Substitutions in an antibody Fv against ribosomal protein uS17c

The target was small ribosomal subunit protein uS17c.

Target sequence: MRQNFVGMVVSNAMEKTVKVKVIRQKLHPIVLKTMKTHKNYLAHDENQLCALGDVVRIEACRPLSKHKKFSVAEIVQSKKV

Starting Fv, with heavy chain (HC) and light chain (LC) each numbered sequentially: VH: QVQLQESGPGLVAPSQSLSITCTVSGFSLTIYNVNWVRQPPGKGLEWLGMIYYDDDTRYNSALKSRLSISKDNSKSQVFLKMNSLHTDDTARYYCARSSGSYLAYWGQGTTLTVSS VL: DIVLTQSPASLSASVGETVTITCRASGNIGNRLAWYQQKQGKSPQLLVYYAKVLADGVPSRFSGSGSGTQYSLKINSLQPEDFGSYYCQHYYVSPYTFGGGTKLEIK

Folding the sequences together gives this model.
């Protein structure tokens, strides 16, 4: 029911907030081919667990601000060590 | 629904090799990593190793020379192989899914007995 | 390799008591610590990750704390269903070792 996406953390400089890059595929209305685009989302990270380069799943939540309507649901992949 | 299920031979003679299969459902092996953990009877948990989404692997330092972990993404199966078995390898063997942090999803485990 | 030392190895307590189990790491693990509960004959179940974050469905009487090399699991108001074994595990750097375990028995 809730929208969710998988993407990469590209910024974690904001307090309890990460910027997540999500790759999207859309049918181009003129060329009629599937095109890859990306969109950045702000997602809430309450416990500040995300690091740059982490792959995360974000879920739609009640708006936390004008531009923050997602929260981090899961860190899917972290840096290999 | 995330599920993992181990299957193995049950009983194996010393010096032979073990092969255990972890069959998964509800998630993709191209996205999530899988770990192997064992527990000898009456003893604690021992991490054996893991395989990453991209086939990279990590192993328990003491067992590294005897272990091999591989997978088949299309069959949703992860394989644990262990050579040169001895009676100390008698244990319950678990597979578990990790994301970047922790083991929230575990199989029920399968028992291996190493005995003549 | 990072070694995790759990204490005590075994513990008896009454329903309603508060107990604390400790996990000491041989090097800094940066809060990359999980706690698991294992009831007799069952698979381990995640209680806590990142040292202090409760897993979904875990009662609030459980709490994790610590940093650096010293970590604790606290169980307030112990219930009959809390008996079993408890394990810590780090995931800071491979190998991702477990502590030796703590067996909790209810008086």
């Amino acid at each position: 029911m809730r929208q969710n996406f998988v993407g990469m953390v590209v910024s974690n400089a904001m307090e309890k907030t990460v910027k997540v890059k999500v790759i999207r595929q859309k049918l181009h209305p003129i060329v009629l081919k599937t095109m890859k685009t990306h969109k950045n989302y702000l997602a809430h990270d309450e416990n500040q667990l995300c690091a740059l380069g982490d792959v995360v799943r974000i879920e739609a939540c009640r708006p936390l601000s004008k531009h923050k309507k997602f929260s981090v649901a899961e860190i899917v992949q972290s840096k290999k060590v | 629904q995330v599920q993992l299920q181990e299957s193995g031979p049950g009983l194996v003679a010393p010096s032979q090799s073990l092969s255990i299969t972890c069959t998964v459902s509800g998630f993709s092996l191209t996205i999530y990593n899988v770990n192997w953990v064992r527990q000898p009877p009456g003893k604690g948990l021992e991490w054996l190793g893991m395989i990453y989404y991209d086939d990279d692997t990590r192993y328990n330092s003491a067992l590294k020379s005897r272990l091999s972990i591989s997978k088949d993404n299309s069959k949703s199966q992860v394989f644990l192989k262990m050579n040169s078995l001895h009676t100390d390898d008698t244990a319950r063997y678990y597979c578990a899914r990790s994301s970047g942090s922790y083991l929230a999803y575990w199989g029920q485990g399968t028992t291996l007995t190493v005995s003549s | 390799d990072i070694v995790l030392t759990q204490s005590p190895a075994s513990l008896s307590a009454s329903v309603g008591e508060t107990v604390t189990i400790t996990c000491r790491a041989s090097g800094n693990i940066g809060n990359r610590l999980a706690w698991y509960q294992q009831k007799q004959g069952k698979s381990p179940q995640l209680l806590v990750y990142y040292a202090k974050v409760l897993a979904d469905g875990v009662p609030s009487r459980f709490s994790g704390s610590g940093s650096g090399t010293q970590y604790s699991l606290k169980i307030n108001s112990l219930q009959p269903e809390d008996f079993g074994s408890y394990y810590c595990q780090h995931y800071y750097v491979s190998p991702y070792t477990f502590g030796g375990g703590t067996k909790l028995e209810i008086k």

Every structure and binding outcome here was computed, and nothing was measured.

Trial 1, LC Tyr49Phe, was predicted to bind about as tightly as the starting design, which remained the parent. Without its hydroxyl, this framework ring went from grazing target Leu49 to resting against it, and LC Ser94 gained a main-chain hydrogen bond with target Val81. Neither brought a clear advantage.

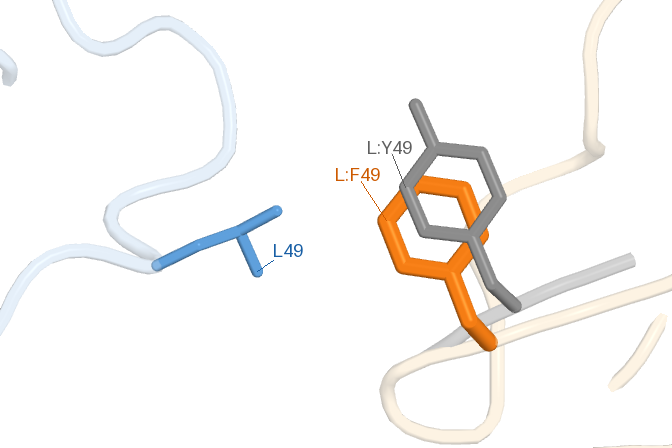
LC Tyr49Phe beside target Leu49, with the old side chain gray, the new one orange and the target blue. The close-ups each come from a single predicted structure, whose polar contacts are dashed; the discussion ignores those that don't recur across predictions.

Trial 2, HC Arg97Tyr/Ser99Asn, was predicted to bind more weakly. In the parent's CDR-H3, Arg97 formed a salt bridge with target Glu74, while Ser99 hydrogen-bonded to the same glutamate and lay against target Val76. The variant could not be placed reliably. Removing a positive charge beside the carboxylate was a plausible cause, though the pair alone could not establish it.

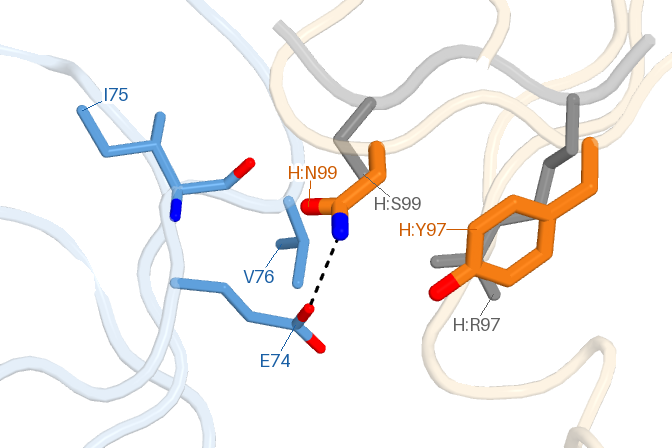
HC Arg97Tyr/Ser99Asn with target Glu74, Ile75 and Val76.

In trial 3, HC Ser99Asn alone left predicted binding about the same and was not kept. The amide preserved the hydrogen bond to target Glu74 but gave up the packing against target Val76, while LC Tyr49 settled onto target Leu49. This tolerance pointed to the loss of HC Arg97 as the likelier problem in trial 2.

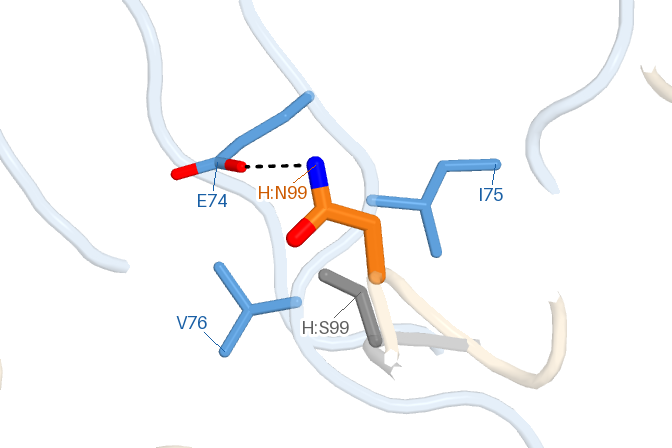
HC Ser99Asn with target Glu74, Ile75 and Val76.

Trial 4 combined HC Asp54Met with LC Tyr92Trp and was predicted to bind far more weakly. Asp54 in CDR-H2 had formed a salt bridge with target Lys80, which neutral methionine could not reproduce, whereas Tyr92 in CDR-L3 had only brushed target Val81. No dependable complex emerged, and the lost charge could not be separated from the added bulk.

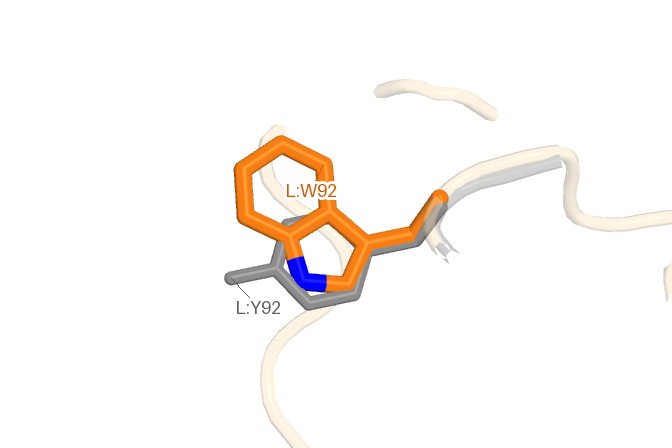
LC Tyr92Trp, overlaid on the parent's pose, with no target residue near enough to draw.

With LC Tyr92Leu, trial 5 was predicted to bind much like the parent, which stayed in place. Leucine made as little contact with target Val81 as tyrosine had. HC Arg58 gained a hydrogen bond to that valine's backbone and LC Val93 packed against the residue, without evident benefit. The aromatic ring at LC 92 appeared dispensable.

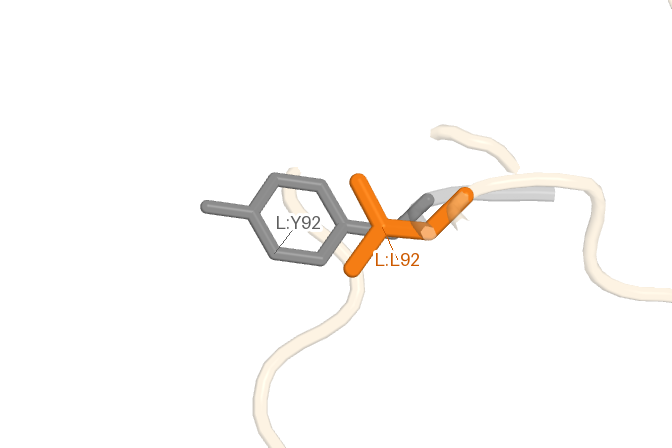
LC Tyr92Leu, with no target residue near enough to draw.

Trial 6, HC Tyr53Ser/LC Tyr50Thr, was predicted to bind much more weakly. The CDR-H2 tyrosine had rested on target Gln77, and the CDR-L2 tyrosine on target Leu49 and Ile75. Small polar side chains would probably cover these surfaces poorly, but the variant's placement was uncertain and neither substitution was isolated.

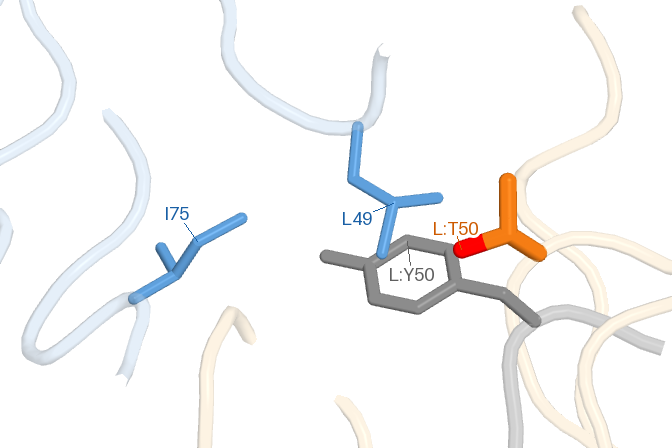
LC Tyr50Thr with target Leu49 and Ile75.

Trial 7, HC Tyr53Trp, was predicted to bind more tightly and became the parent. Where tyrosine had packed against target Gln77, tryptophan reached target Lys80 as well. The broader indole plausibly covered more of the methylene groups in these long polar side chains. LC Ser94 also gained a main-chain hydrogen bond with target Val81, although that bond had appeared in trial 1 without an improvement.

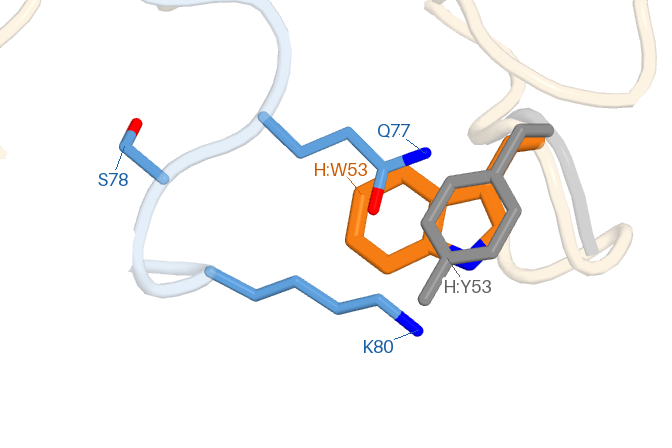
HC Tyr53Trp with target Gln77, Ser78 and Lys80.

In trial 8, HC Tyr32Met was predicted to bind far more weakly than the new parent and gave no reliable complex. This CDR-H1 tyrosine had hydrogen-bonded to target Glu74 while packing against both it and target Val76. Methionine offered neither a hydroxyl nor a rigid ring, so it probably could not fill that combined role.

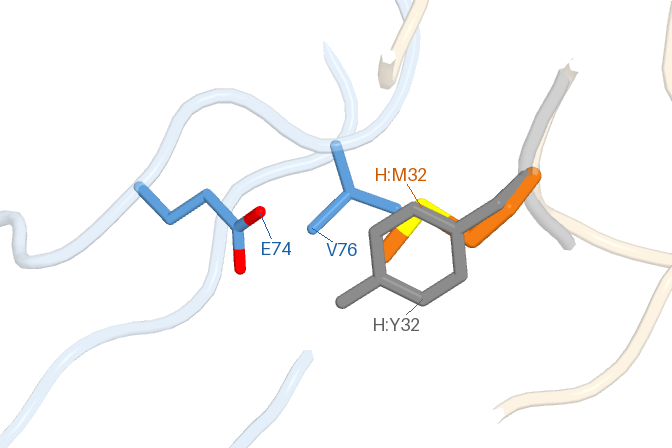
HC Tyr32Met, overlaid on the parent's pose, with target Glu74 and Val76.

Trial 9 introduced LC Ser94Glu, and predicted binding was much weaker. The CDR-L3 serine had shared a main-chain hydrogen bond with target Val81, and the variant's contacts could not be trusted. Since glutamate retained the same backbone groups, its size or charge was the likelier difficulty beside the end of the target chain.

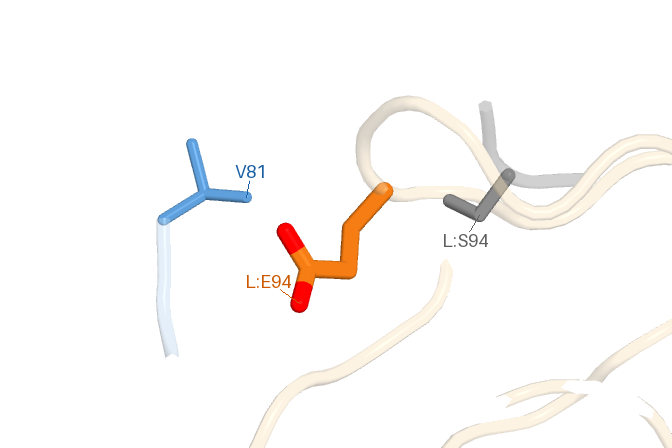
LC Ser94Glu with target Val81.

Trial 10 introduced HC Ile31Leu, which was predicted to bind more tightly and was carried forward. Both residues hydrogen-bonded to target Gln77 through the CDR-H1 backbone, and no contact changed elsewhere. The contacts did not explain the gain.

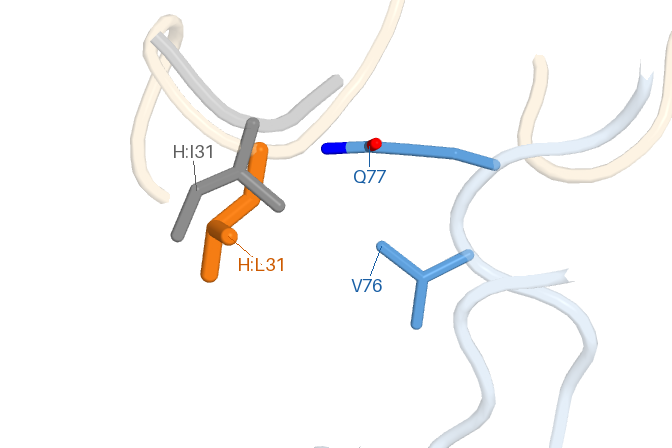
HC Ile31Leu with target Val76 and Gln77.

HC Tyr52Glu, in trial 11, was predicted to bind far more weakly, with no well-defined binding mode. The CDR-H2 ring had lain against target Lys80. Glutamate might in principle pair with a lysine, but HC Asp54 and Asp56 already did so. The substitution may have removed useful packing while crowding more negative charge into an acidic loop.

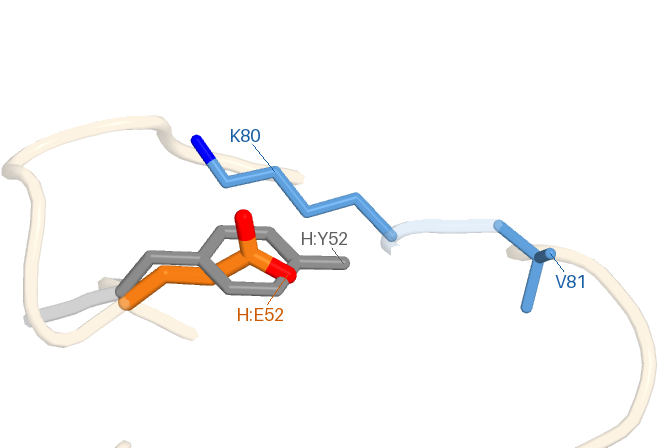
HC Tyr52Glu, overlaid on the parent's pose, with target Lys80 and Val81.

Trial 12, HC Arg58Asp/LC Ser94Ile, was predicted to bind much more weakly. Arg58 in CDR-H2 had only skimmed target Lys80, and LC Ser94 had bonded to the backbone of target Val81. The variant could not be positioned with confidence. Either another acid in CDR-H2 or a larger residue at LC 94 could have been responsible, echoing trials 11 and 9.

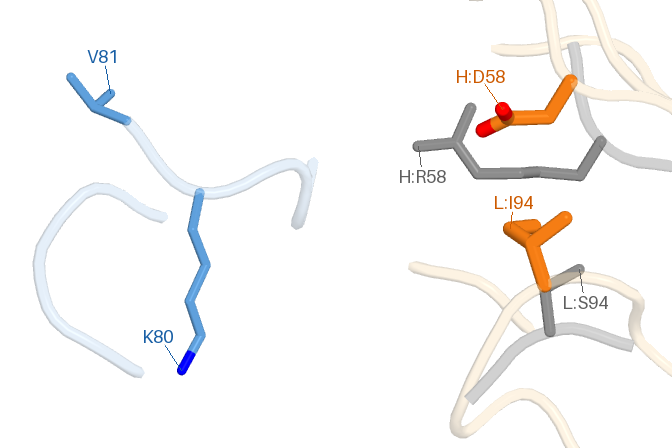
HC Arg58Asp/LC Ser94Ile with target Lys80 and Val81.

Trial 13, HC Ser101Leu/LC Tyr96Asn, was predicted to bind more tightly, and both substitutions entered the parent. Ser101 in CDR-H3 had scarcely reached target Ser78, whereas leucine packed against target Val81, a natural hydrophobic match. Position 96 in CDR-L3 stayed at the fringe of that valine. HC Tyr52 and Arg58 gained hydrogen bonds to the valine's backbone as LC Ser94 lost its own, and HC Gly100 regained a main-chain bond with target Val76 seen in the starting design. The smaller asparagine may have made room for leucine, but neither substitution could be credited alone.

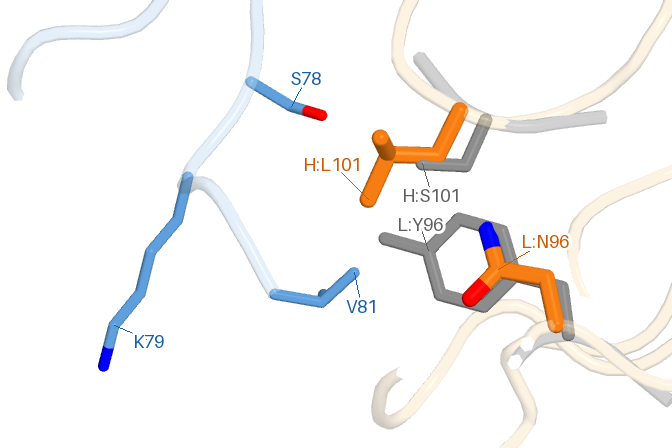
HC Ser101Leu/LC Tyr96Asn with target Ser78, Lys79 and Val81.

In trial 14, HC Leu31Ile/Ser99Asn was predicted to bind far more weakly. HC 31 kept its backbone bond to target Gln77. HC Ser99 had hydrogen-bonded to and packed against target Glu74, but asparagine instead bonded to the backbones of target Ile75 and Ser78 and leaned on target Val76. HC Gly100 lost its main-chain bonds to target Ile75 and Val76, and HC Leu101 moved from target Val81 to Ser78. This suggested that CDR-H3 had slipped along the target. Asparagine may have been less acceptable here than in trial 3, although the pair also undid the favorable substitution of trial 10.

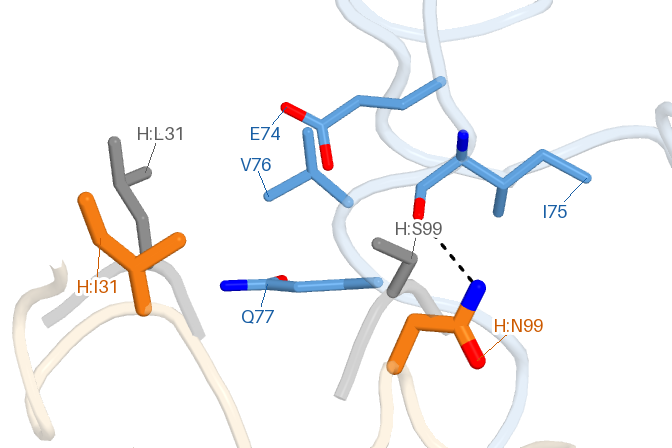
HC Leu31Ile/Ser99Asn with target Glu74, Ile75, Val76 and Gln77.

Trial 15 paired HC Tyr52Val with LC Tyr50Ala, and predicted binding weakened greatly. HC Tyr52 had packed against target Lys80 and hydrogen-bonded to the backbone of target Val81, while LC Tyr50 had covered target Leu49. No trustworthy arrangement was found. The shorter side chains presumably fell short of these partners, with each one's share of the loss unknown.

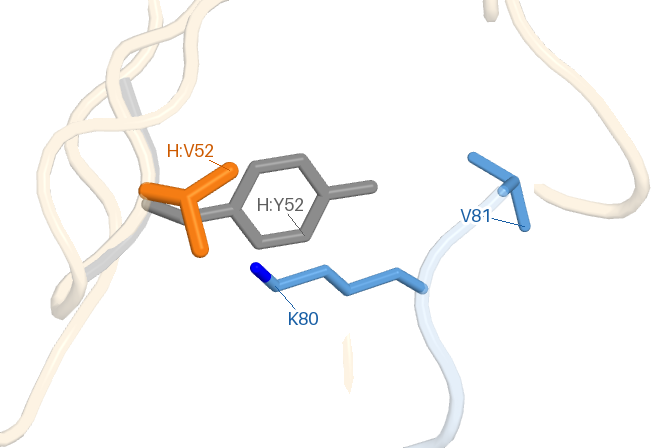
HC Tyr52Val, overlaid on the parent's pose, with target Lys80 and Val81.

With HC Leu31Phe/LC Tyr50Ile, trial 16 was predicted to bind much more weakly, and its geometry was uncertain. Phenylalanine might have disturbed the backbone bond from HC 31 to target Gln77, or branched isoleucine might have fitted target Leu49 less well than the flat ring had. Keeping both positions hydrophobic was not sufficient.

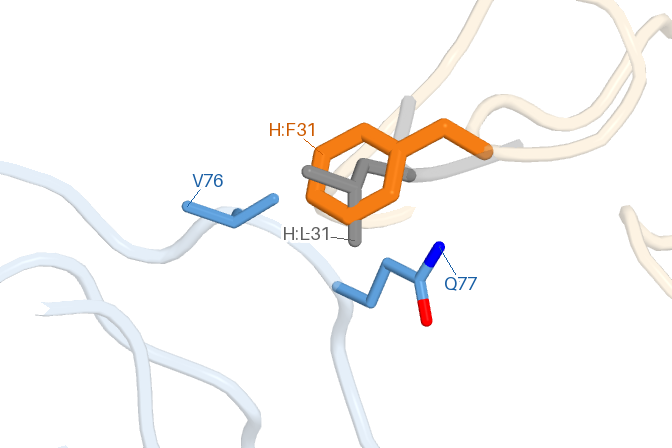
HC Leu31Phe with target Val76 and Gln77.

Trial 17, LC Tyr50His/Tyr91Glu, was predicted to bind far more weakly. Histidine still rested on target Leu49, and position 91 in CDR-L3 remained in marginal contact with target Val81. The losses lay in CDR-H3, where Gly100 gave up its main-chain bond to target Val76 and Leu101 its packing against target Val81. One or both LC tyrosines may therefore have helped hold that loop in position.

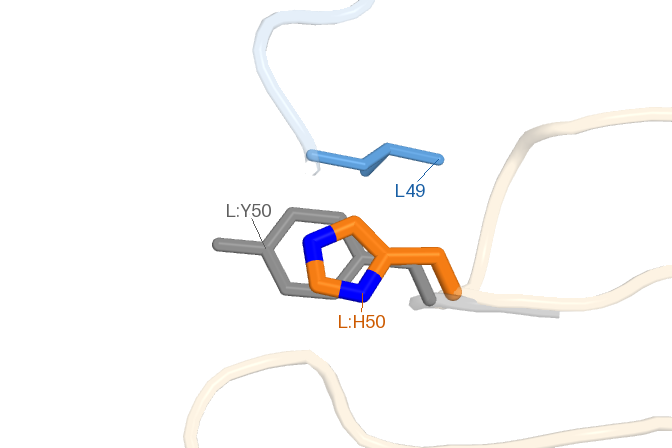
LC Tyr50His with target Leu49.

In trial 18, HC Asp54Trp was predicted to bind much more weakly and yielded no credible pose. A bulky neutral ring replaced the carboxylate that had paired with target Lys80. Together with trial 4, this suggested that HC 54 needed its small acidic side chain, even though tryptophan had helped at the adjacent position.

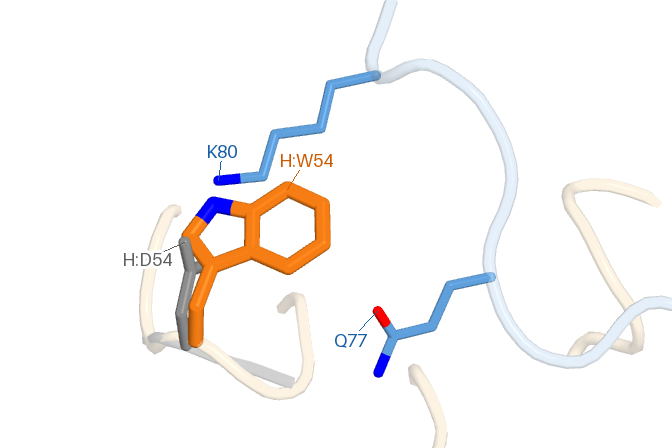
HC Asp54Trp, overlaid on the parent's pose, with target Gln77 and Lys80.

The best design was that of trial 13, carrying HC Ile31Leu/Tyr53Trp/Ser101Leu and LC Tyr96Asn. It was predicted to bind far more tightly than the starting Fv, and its interface was modelled with confidence.

Final sequences: VH: QVQLQESGPGLVAPSQSLSITCTVSGFSLTLYNVNWVRQPPGKGLEWLGMIYWDDDTRYNSALKSRLSISKDNSKSQVFLKMNSLHTDDTARYYCARSSGLYLAYWGQGTTLTVSS VL: DIVLTQSPASLSASVGETVTITCRASGNIGNRLAWYQQKQGKSPQLLVYYAKVLADGVPSRFSGSGSGTQYSLKINSLQPEDFGSYYCQHYYVSPNTFGGGTKLEIK

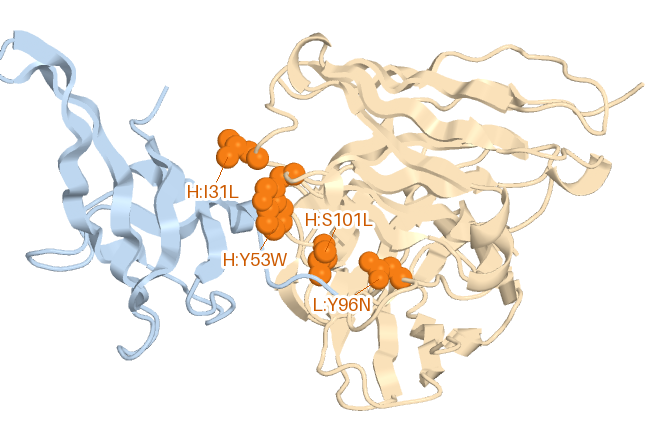
The whole final complex, with the target pale blue, the binder pale orange and side chains that differ from the start as orange spheres.

Overall, the predictions favored a binder that followed the target from Glu74 to Val81, mainly through the HC loops, and met each of the two key charges with both an opposite charge and aromatic packing. For target Glu74, this meant a basic residue at HC 97, tyrosine at HC 32 and a small hydrogen-bonding residue at HC 99, most safely serine. For target Lys80, it meant aspartates at HC 54 and 56, tyrosine at HC 52 and tryptophan at HC 53. Between them, the backbone of HC Gly100 paired with target Ile75 and Val76, and that of HC 31, preferably leucine, bonded to target Gln77. At the hydrophobic ends of the site, the favored design placed LC Tyr49 and Tyr50 against target Leu49, and HC Leu101, introduced together with LC Asn96, against target Val81.

Phenylalanine at LC 49 and leucine at LC 92 were tolerated without predicted gain. The predictions argued against removing the salt bridges, replacing the contacting rings with smaller or nonaromatic side chains, adding acids to CDR-H2, enlarging LC Ser94 or displacing CDR-H3. The evidence for LC 50, LC 91 and HC 58 was less direct, because those positions were only changed alongside another.